The binder covers a patch of loops and short strands on an acetyltransferase from Bacillales. This surface mixes aromatic and aliphatic side chains with histidines and a few charged groups. The binder is a nanobody of 125 residues, numbered sequentially along its chain rather than by an antibody convention. All structures and binding effects here are computed, and however plausible, none is measured.

Target sequence: GLPLVRFEVVIHPSAVISGSARIQNGTVVMASSVIQADADVGIHTIVNTGAIVEHDNRIGNYVHLSPGTVLTGGVTVMEGAHLGAGTAVIPGKTIGRWSVTGAGSAVIHDIPDDCTAVGVPARKIK

Starting nanobody: EVQLVESGGGLVEAGGSLRLSCVASGLTGSIYSYAWFRQVPGQEREFVSHINLELGLIYYADSVKGRFTISRDNAKNAMYLQMNELKPDDTAVYYCAALANLILPDGGTRLERFWGQGTQVTVSS

Predicted complex (target, then binder):
């Protein structure tokens, strides 16, 4: 029979990860990214180059945090969301399932599921 | 205009197989990822499978792991879902989705998720 294939966490050596952060299998953490205390990151998520996941963030499965994304304290990113490069999210906000933020967006209100939000401040456009 | 067209759905007996296709057209930029979802009327859309083209990563929902296989043909901008050992519980409308970068008329770009219209899969007992 075929050998058992296991999905591991792949972490670039330059990433800075707090000892209290939890990262599930299949997730990739790219160069220069930061994952702070008590953050939870689900399975098969991409924490791309230079993305910052601050304390107490809850990041779902199948999420993509594009390069330079900054999630401040207590942010929730639901399953499948894709945050565009340079997105910034103020504390305590939620990005809904399978939603997309445009590059450089400033998220100051919760983003509903299944939508695209862009701009400063981010506004739903579809 | 970007369009995703699913095909390959139909009626099949339990234990049978189907192969779904999803073909993207009208792209002005690159596709970053493809996904399959399914939905039963009155229920939330359920994730089935995802392929990240940038990193070559493939994921499956636990309910289909070992039975379904996602694959792609980059030259055709096509994605496939091979569904084996089908069960009545797999009955649903299956949707293809793609995350792609659009090149706008002014030369700018916008990352956007596109959805197909869906293809019905019905598995009889």
């Amino acid at each position: 029979g075929l050998p058992l294939v296991r999905f591991e966490v792949v972490i670039h050596p330059s990433a800075v990860i707090s000892g209290s952060a939890r990262i599930q299998n299949g997730t990739v953490v790219m160069a220069s990214s930061v994952i702070q205390a008590d953050a939870d990151v689900g399975i098969h998520t991409i924490v791309n180059t230079g993305a910052i996941v601050e304390h107490d963030n809850r990041i779902g499965n199948y999420v993509h945090l594009s390069p330079g994304t900054v999630l401040t304290g207590g942010v929730t990113v639901m399953e499948g969301a894709h945050l565009g490069a340079g997105t910034a999210v103020i504390p305590g906000k939620t990005i809904g399932r399978w939603s997309v933020t445009g590059a450089g967006s400033a998220v100051i209100h919760d983003i509903p599921d299944d939508c695209t939000a862009v701009g400063v401040p981010a506004r739903k456009i579809k | 205009e970007v369009q995703l067209v699913e095909s390959g759905g139909g009626l099949v007996e339990a234990g049978g197989s189907l192969r779904l296709s999803c073909v993207a057209s009208g792209l002005t930029g690159s596709i970053y990822s493809y996904a399959w979802f399914r939905q039963v009327p009155g229920q939330e859309r359920e994730f089935v499978s995802h392929i990240n083209l940038e990193l070559g990563l493939i994921y499956y929902a636990d309910s289909v792991k070992g039975r379904f296989t996602i694959s792609r043909d980059n030259a055709k901008n096509a994605m496939y879902l091979q569904m084996n050992e089908l069960k009545p519980d797999d009955t649903a409308v299956y949707y293809c989705a793609a995350l792609a970068n659009l090149i706008l008329p002014d030369g700018g770009t916008r990352l956007e998720r596109f959805w197909g219209q869906g293809t019905q899969v019905t598995v009889s007992s």

At the start, the nanobody's framework rests F37 on target W98 and F47 on target Y62 and W98, while its R45 forms a salt bridge with target D114. CDR2 lies over target M30, H44, I46 and Y62, and CDR3 reaches target G80, H82, W98, V100 and K126. Each round makes replacements in the incumbent, the best design so far.

## Round 1: Y59K and E112D

In CDR2, Y59 lies against target H44 and Y62 and hydrogen-bonds to the H44 backbone. In CDR3, E112 forms a salt bridge with target K126. With both replaced, predicted affinity is lower, and no reliable pose emerges. Lysine may be uncomfortable beside the rings, or aspartate too short for the salt bridge, but the effects cannot be separated.

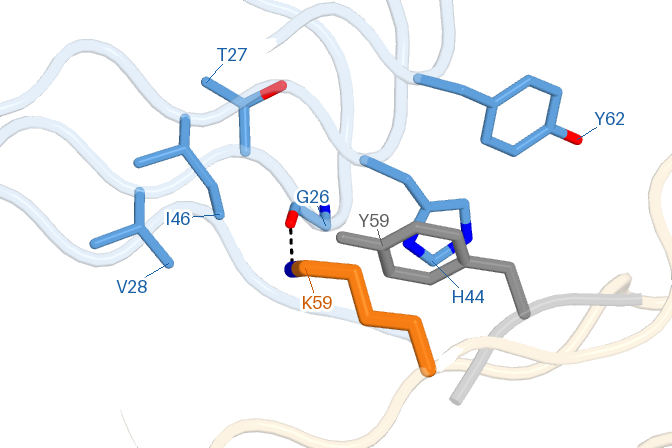
Y59K near target H44, I46 and Y62, with the old side chain gray, the new one orange and target residues blue. Here and below, any dashes link polar atoms that lie close in one sampled model; the text goes by what most predictions agree on, which may be fewer bonds.

## Round 2: R113K

R113 in CDR3 lies across target W98 and V100 and hydrogen-bonds to the backbone of target G80. The calculation disfavors lysine here and leaves the binding mode uncertain. The charge is unchanged, so arginine's flat guanidinium group, which can both stack and donate hydrogen bonds, probably matters.

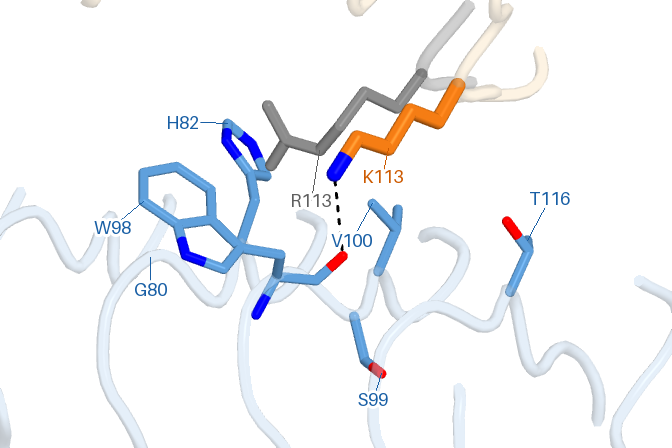
R113K beside target G80, W98 and V100.

## Round 3: L111Y

L111, also in CDR3, touches target H82. Tyrosine gives lower predicted affinity and no dependable placement on the target. Its large, rigid ring may be hard to accommodate next to the histidine.

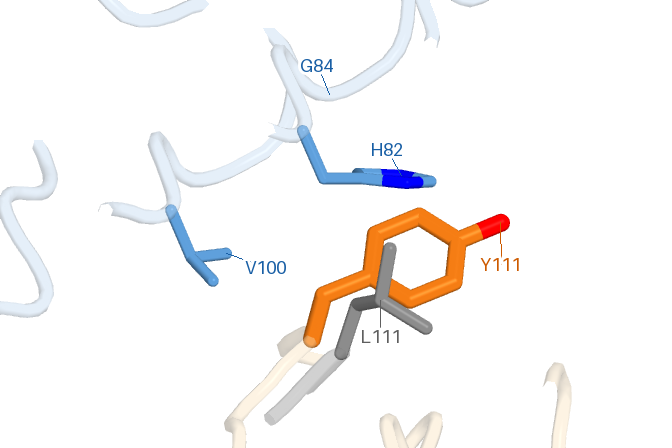
L111Y with target H82, G84 and V100.

## Round 4: L55M and Y59D

L55 in CDR2 makes hydrophobic contact with target M30 and I46, and Y59 sits against target H44 and Y62. The pair of replacements is disfavored by the calculation, which cannot settle on a complex. Burying a charge at 59 could be costly, as in round 1, though the more flexible methionine may also contribute.

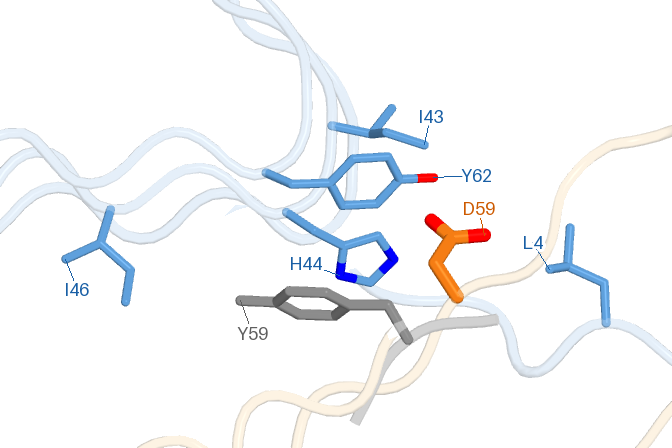
Y59D near target H44, I46 and Y62.

## Round 5: Y59A

This replacement removes the ring that meets target H44 and Y62, along with the hydroxyl group. Predicted affinity is higher, and the variant becomes the incumbent. The hydrogen bond to the H44 backbone goes, but A59 still touches both target residues, and binder L57 now reaches target I46. A small, uncharged side chain apparently lets CDR2 settle closer.

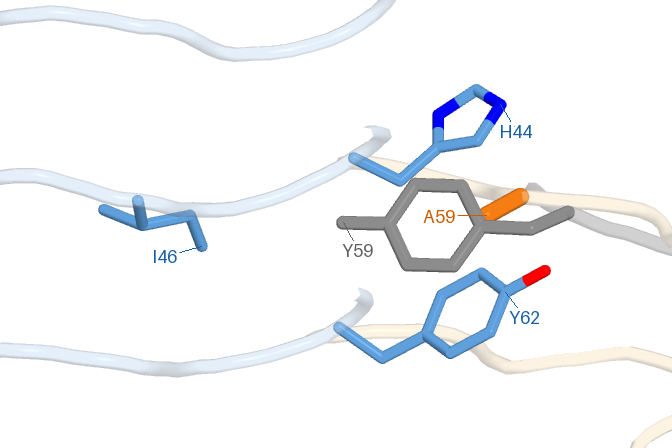
Y59A facing target H44, I46 and Y62.

## Round 6: A59Y and L99K

Tyrosine returns in place of the alanine that touches target H44 and Y62. Lysine replaces L99, a CDR3 residue nestled against target H82 and V100. Predicted affinity is far lower, with no trustworthy pose. The reversal presumably gives up the previous gain. Since the starting design docks with Y59, the lost pose points to the charge placed in L99's largely nonpolar niche.

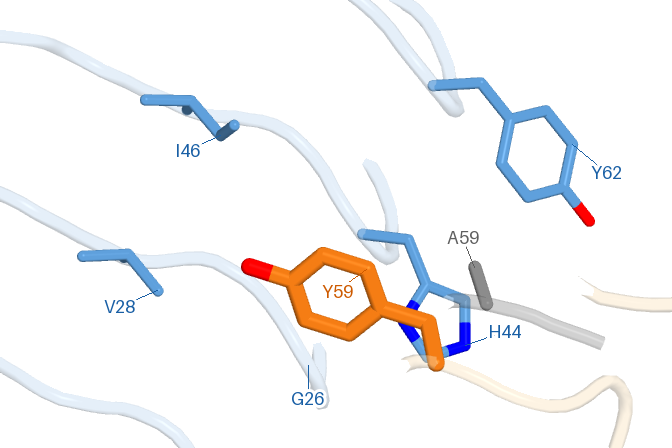
A59Y among target H44, I46 and Y62.

## Round 7: I58Y

I58 in CDR2 has no consistent contact with the target. The calculation disfavors tyrosine, and the arrangement of the complex becomes uncertain. Contacts do not explain this, although a disturbance of neighboring binder residues L57 and A59 is conceivable.

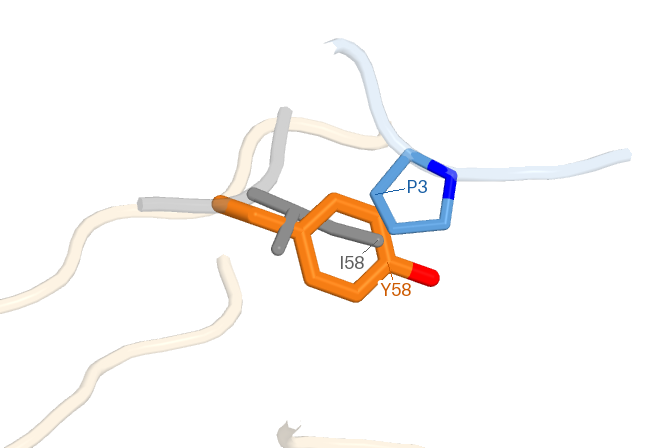
I58Y shown with target P3.

## Round 8: L111E

In this incumbent, L111 touches target V100 as well as H82. Glutamate yields lower predicted affinity, and no convincing pose. Trading leucine for a carboxylate may cost the hydrophobic contact with the valine.

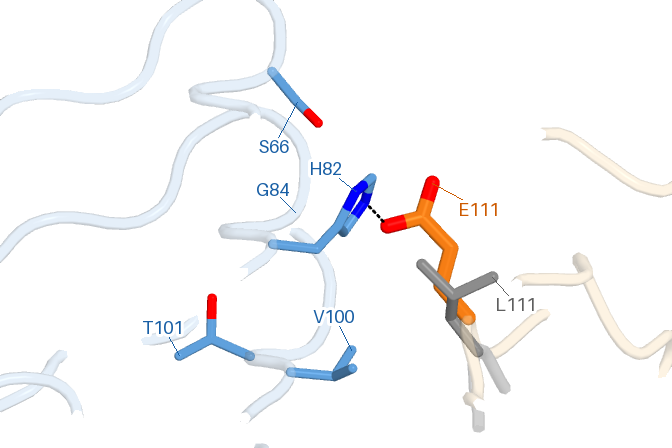
L111E near target H82, G84 and V100.

## Round 9: A35V

A35 in CDR1 makes no lasting contact with the target. With valine, predicted affinity is much higher, and this design takes over as the incumbent. V35 reaches target W98, as does binder H50, suggesting that the added methyl groups fill a gap beside the tryptophan. CDR3 contacts change too: the R113 backbone gains a hydrogen bond to target K126, and L111 leaves target V100.

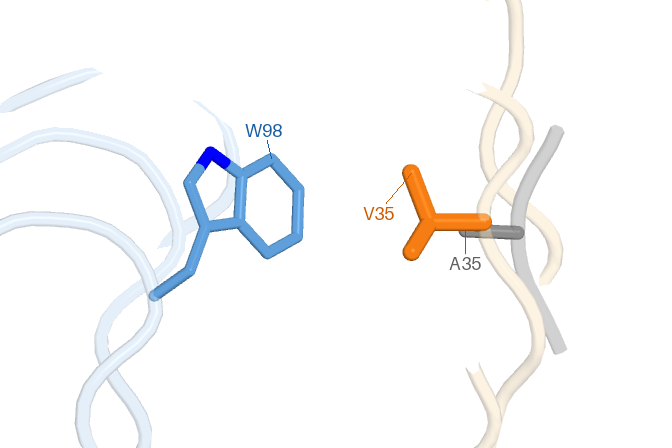
A35V next to target W98.

## Round 10: L111E

The replacement from round 8 is repeated with V35 present, where L111 touches only target H82. Predicted affinity is essentially unchanged, so the incumbent stays. E111 keeps that contact and adds a hydrogen bond to the histidine, while binder W115 meets target D114. Leucine now has no valine contact to lose, which may explain the tolerance, and the new bond may only repay the cost of stripping water from glutamate.

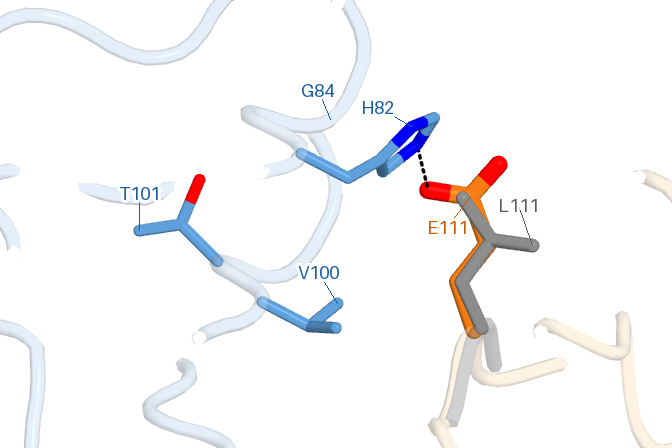
L111E alongside target H82, G84 and V100.

## Round 11: L111F and F114P

L111 rests on target H82, and binder F114 in CDR3 just grazes target K126. The calculation disfavors the combination. F111 retains the histidine contact, but P114 has no stable partner, and the R113 backbone loses its hydrogen bond to target K126. Proline may distort the loop, or the ring at 111 may fit poorly, as suspected for tyrosine.

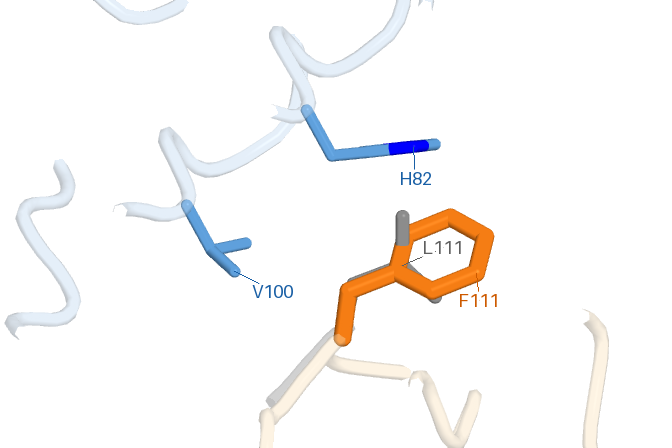
L111F with target H82 and V100.

## Round 12: E112Y and R113L

E112 supplies the salt bridge to target K126. R113 covers target W98 and V100, hydrogen-bonds to the backbones of target G80 and W98, and binds K126 through its own backbone. Replacing both leaves predicted affinity far lower and the pose unresolved. Tyrosine cannot form the salt bridge and leucine has no side-chain donors, so either loss, or both, could be responsible.

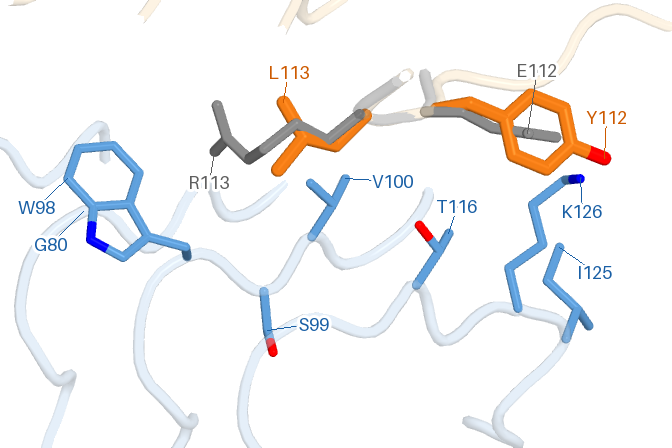
R113L and E112Y near target G80, W98, V100 and K126.

## Round 13: E54G and L55I

In CDR2, E54 has no regular target partner, while L55 spans target M30 and I46. This variant is strongly disfavored by the calculation. G54 also makes no steady contact, and I55 keeps I46 but misses M30. Farther away, binder H50 loses target W98, and the R113 backbone loses its bond to target K126. A looser loop from glycine, or isoleucine's different branching, may shift the whole interface.

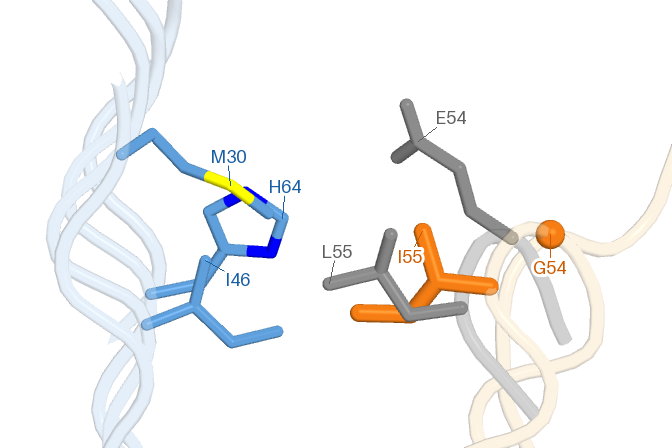
L55I and E54G with target M30, I46 and H64.

## Round 14: Y32L and L111E

Y32 in CDR1 has no persistent target contact, and L111 lies against target H82. The calculation favors the pair, and both are carried into the new incumbent. E111 again hydrogen-bonds to the histidine, while L32 stays out of steady contact. L111E alone made little difference in round 10, so Y32L appears to help, at least alongside E111. The contacts do not show how.

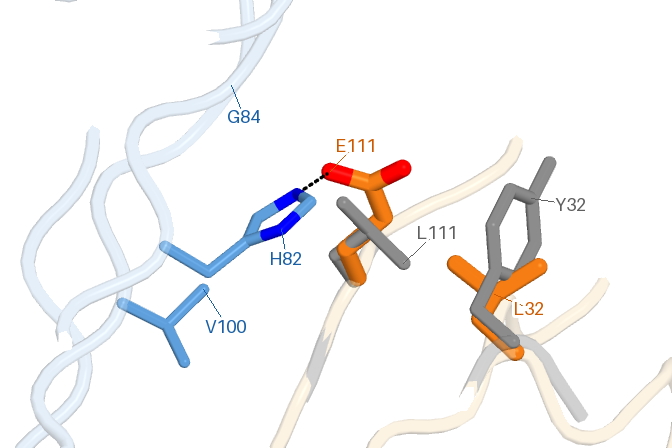
L111E and Y32L, with target H82, G84 and V100.

## Round 15: L55F and R113P

L55 contacts target M30 and I46. R113 lies over target W98 and V100 and bonds to the G80 and W98 backbones. Predicted affinity is much lower with these replacements, and no credible complex forms. Proline removes arginine's hydrogen-bond donors and constrains the loop, a plausible cause, though this round alone cannot clear phenylalanine.

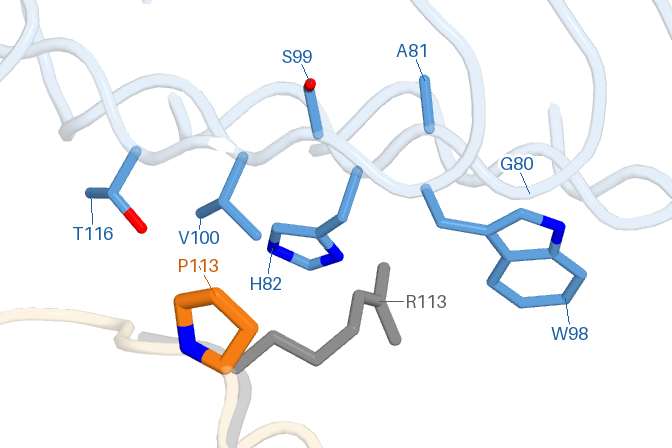
R113P laid onto the earlier design's pose, near target G80, W98 and V100.

## Round 16: L55F

Phenylalanine alone now replaces the leucine on target M30 and I46. Predicted affinity is about the same, and the incumbent is kept. F55 touches both residues, so this patch seems to accept a larger hydrophobic group without rewarding it. That makes R113P the likely source of the loss in round 15.

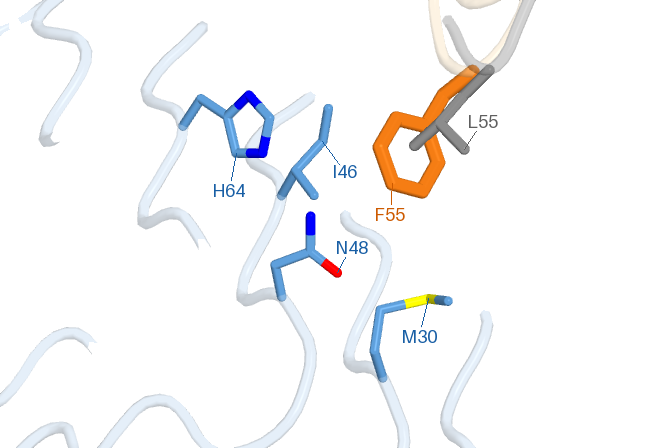
L55F against target M30 and I46.

## The overall best design

The round 14 design is the best, carrying Y32L, A35V, Y59A and L111E. Its predicted affinity is far higher than that of the starting nanobody, and its interface is modelled with confidence.

Final nanobody: EVQLVESGGGLVEAGGSLRLSCVASGLTGSILSYVWFRQVPGQEREFVSHINLELGLIAYADSVKGRFTISRDNAKNAMYLQMNELKPDDTAVYYCAALANLILPDGGTREERFWGQGTQVTVSS

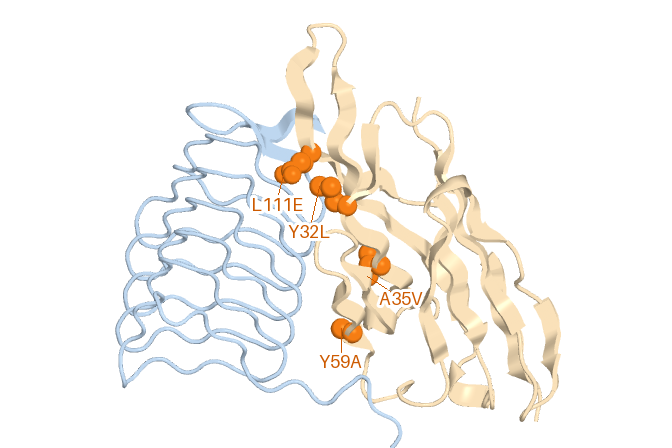
The whole final complex, with the target pale blue, the binder pale orange and side chains that differ from the start as orange spheres.

## What this target wants

The predictions favor close packing around target W98, which binder V35, F37, F47, H50, R113 and W115 surround. Valine at 35 gives the largest computed gain. Binder 59 does best small and uncharged against target H44 and Y62. Leucine or phenylalanine at 55 covers target M30 and I46, with L57 also on I46, and leucine at 99 suits target H82 and V100.

Among polar contacts, the predictions favor arginine at 113, bonding to the target G80 and W98 backbones, and even lysine is a poor substitute. The best design also keeps the salt bridges from binder E112 to target K126 and binder R45 to target D114, though neither is tested alone. Glutamate at 111 pairs with target H82, but is tolerated only in designs with V35, and is favored when combined with L32.

The calculations argue against tyrosine at 58 or 111, and against giving up R113. On evidence from combined replacements, they also discourage charges at 59 or 99, proline at 114, and glycine at 54 together with isoleucine at 55.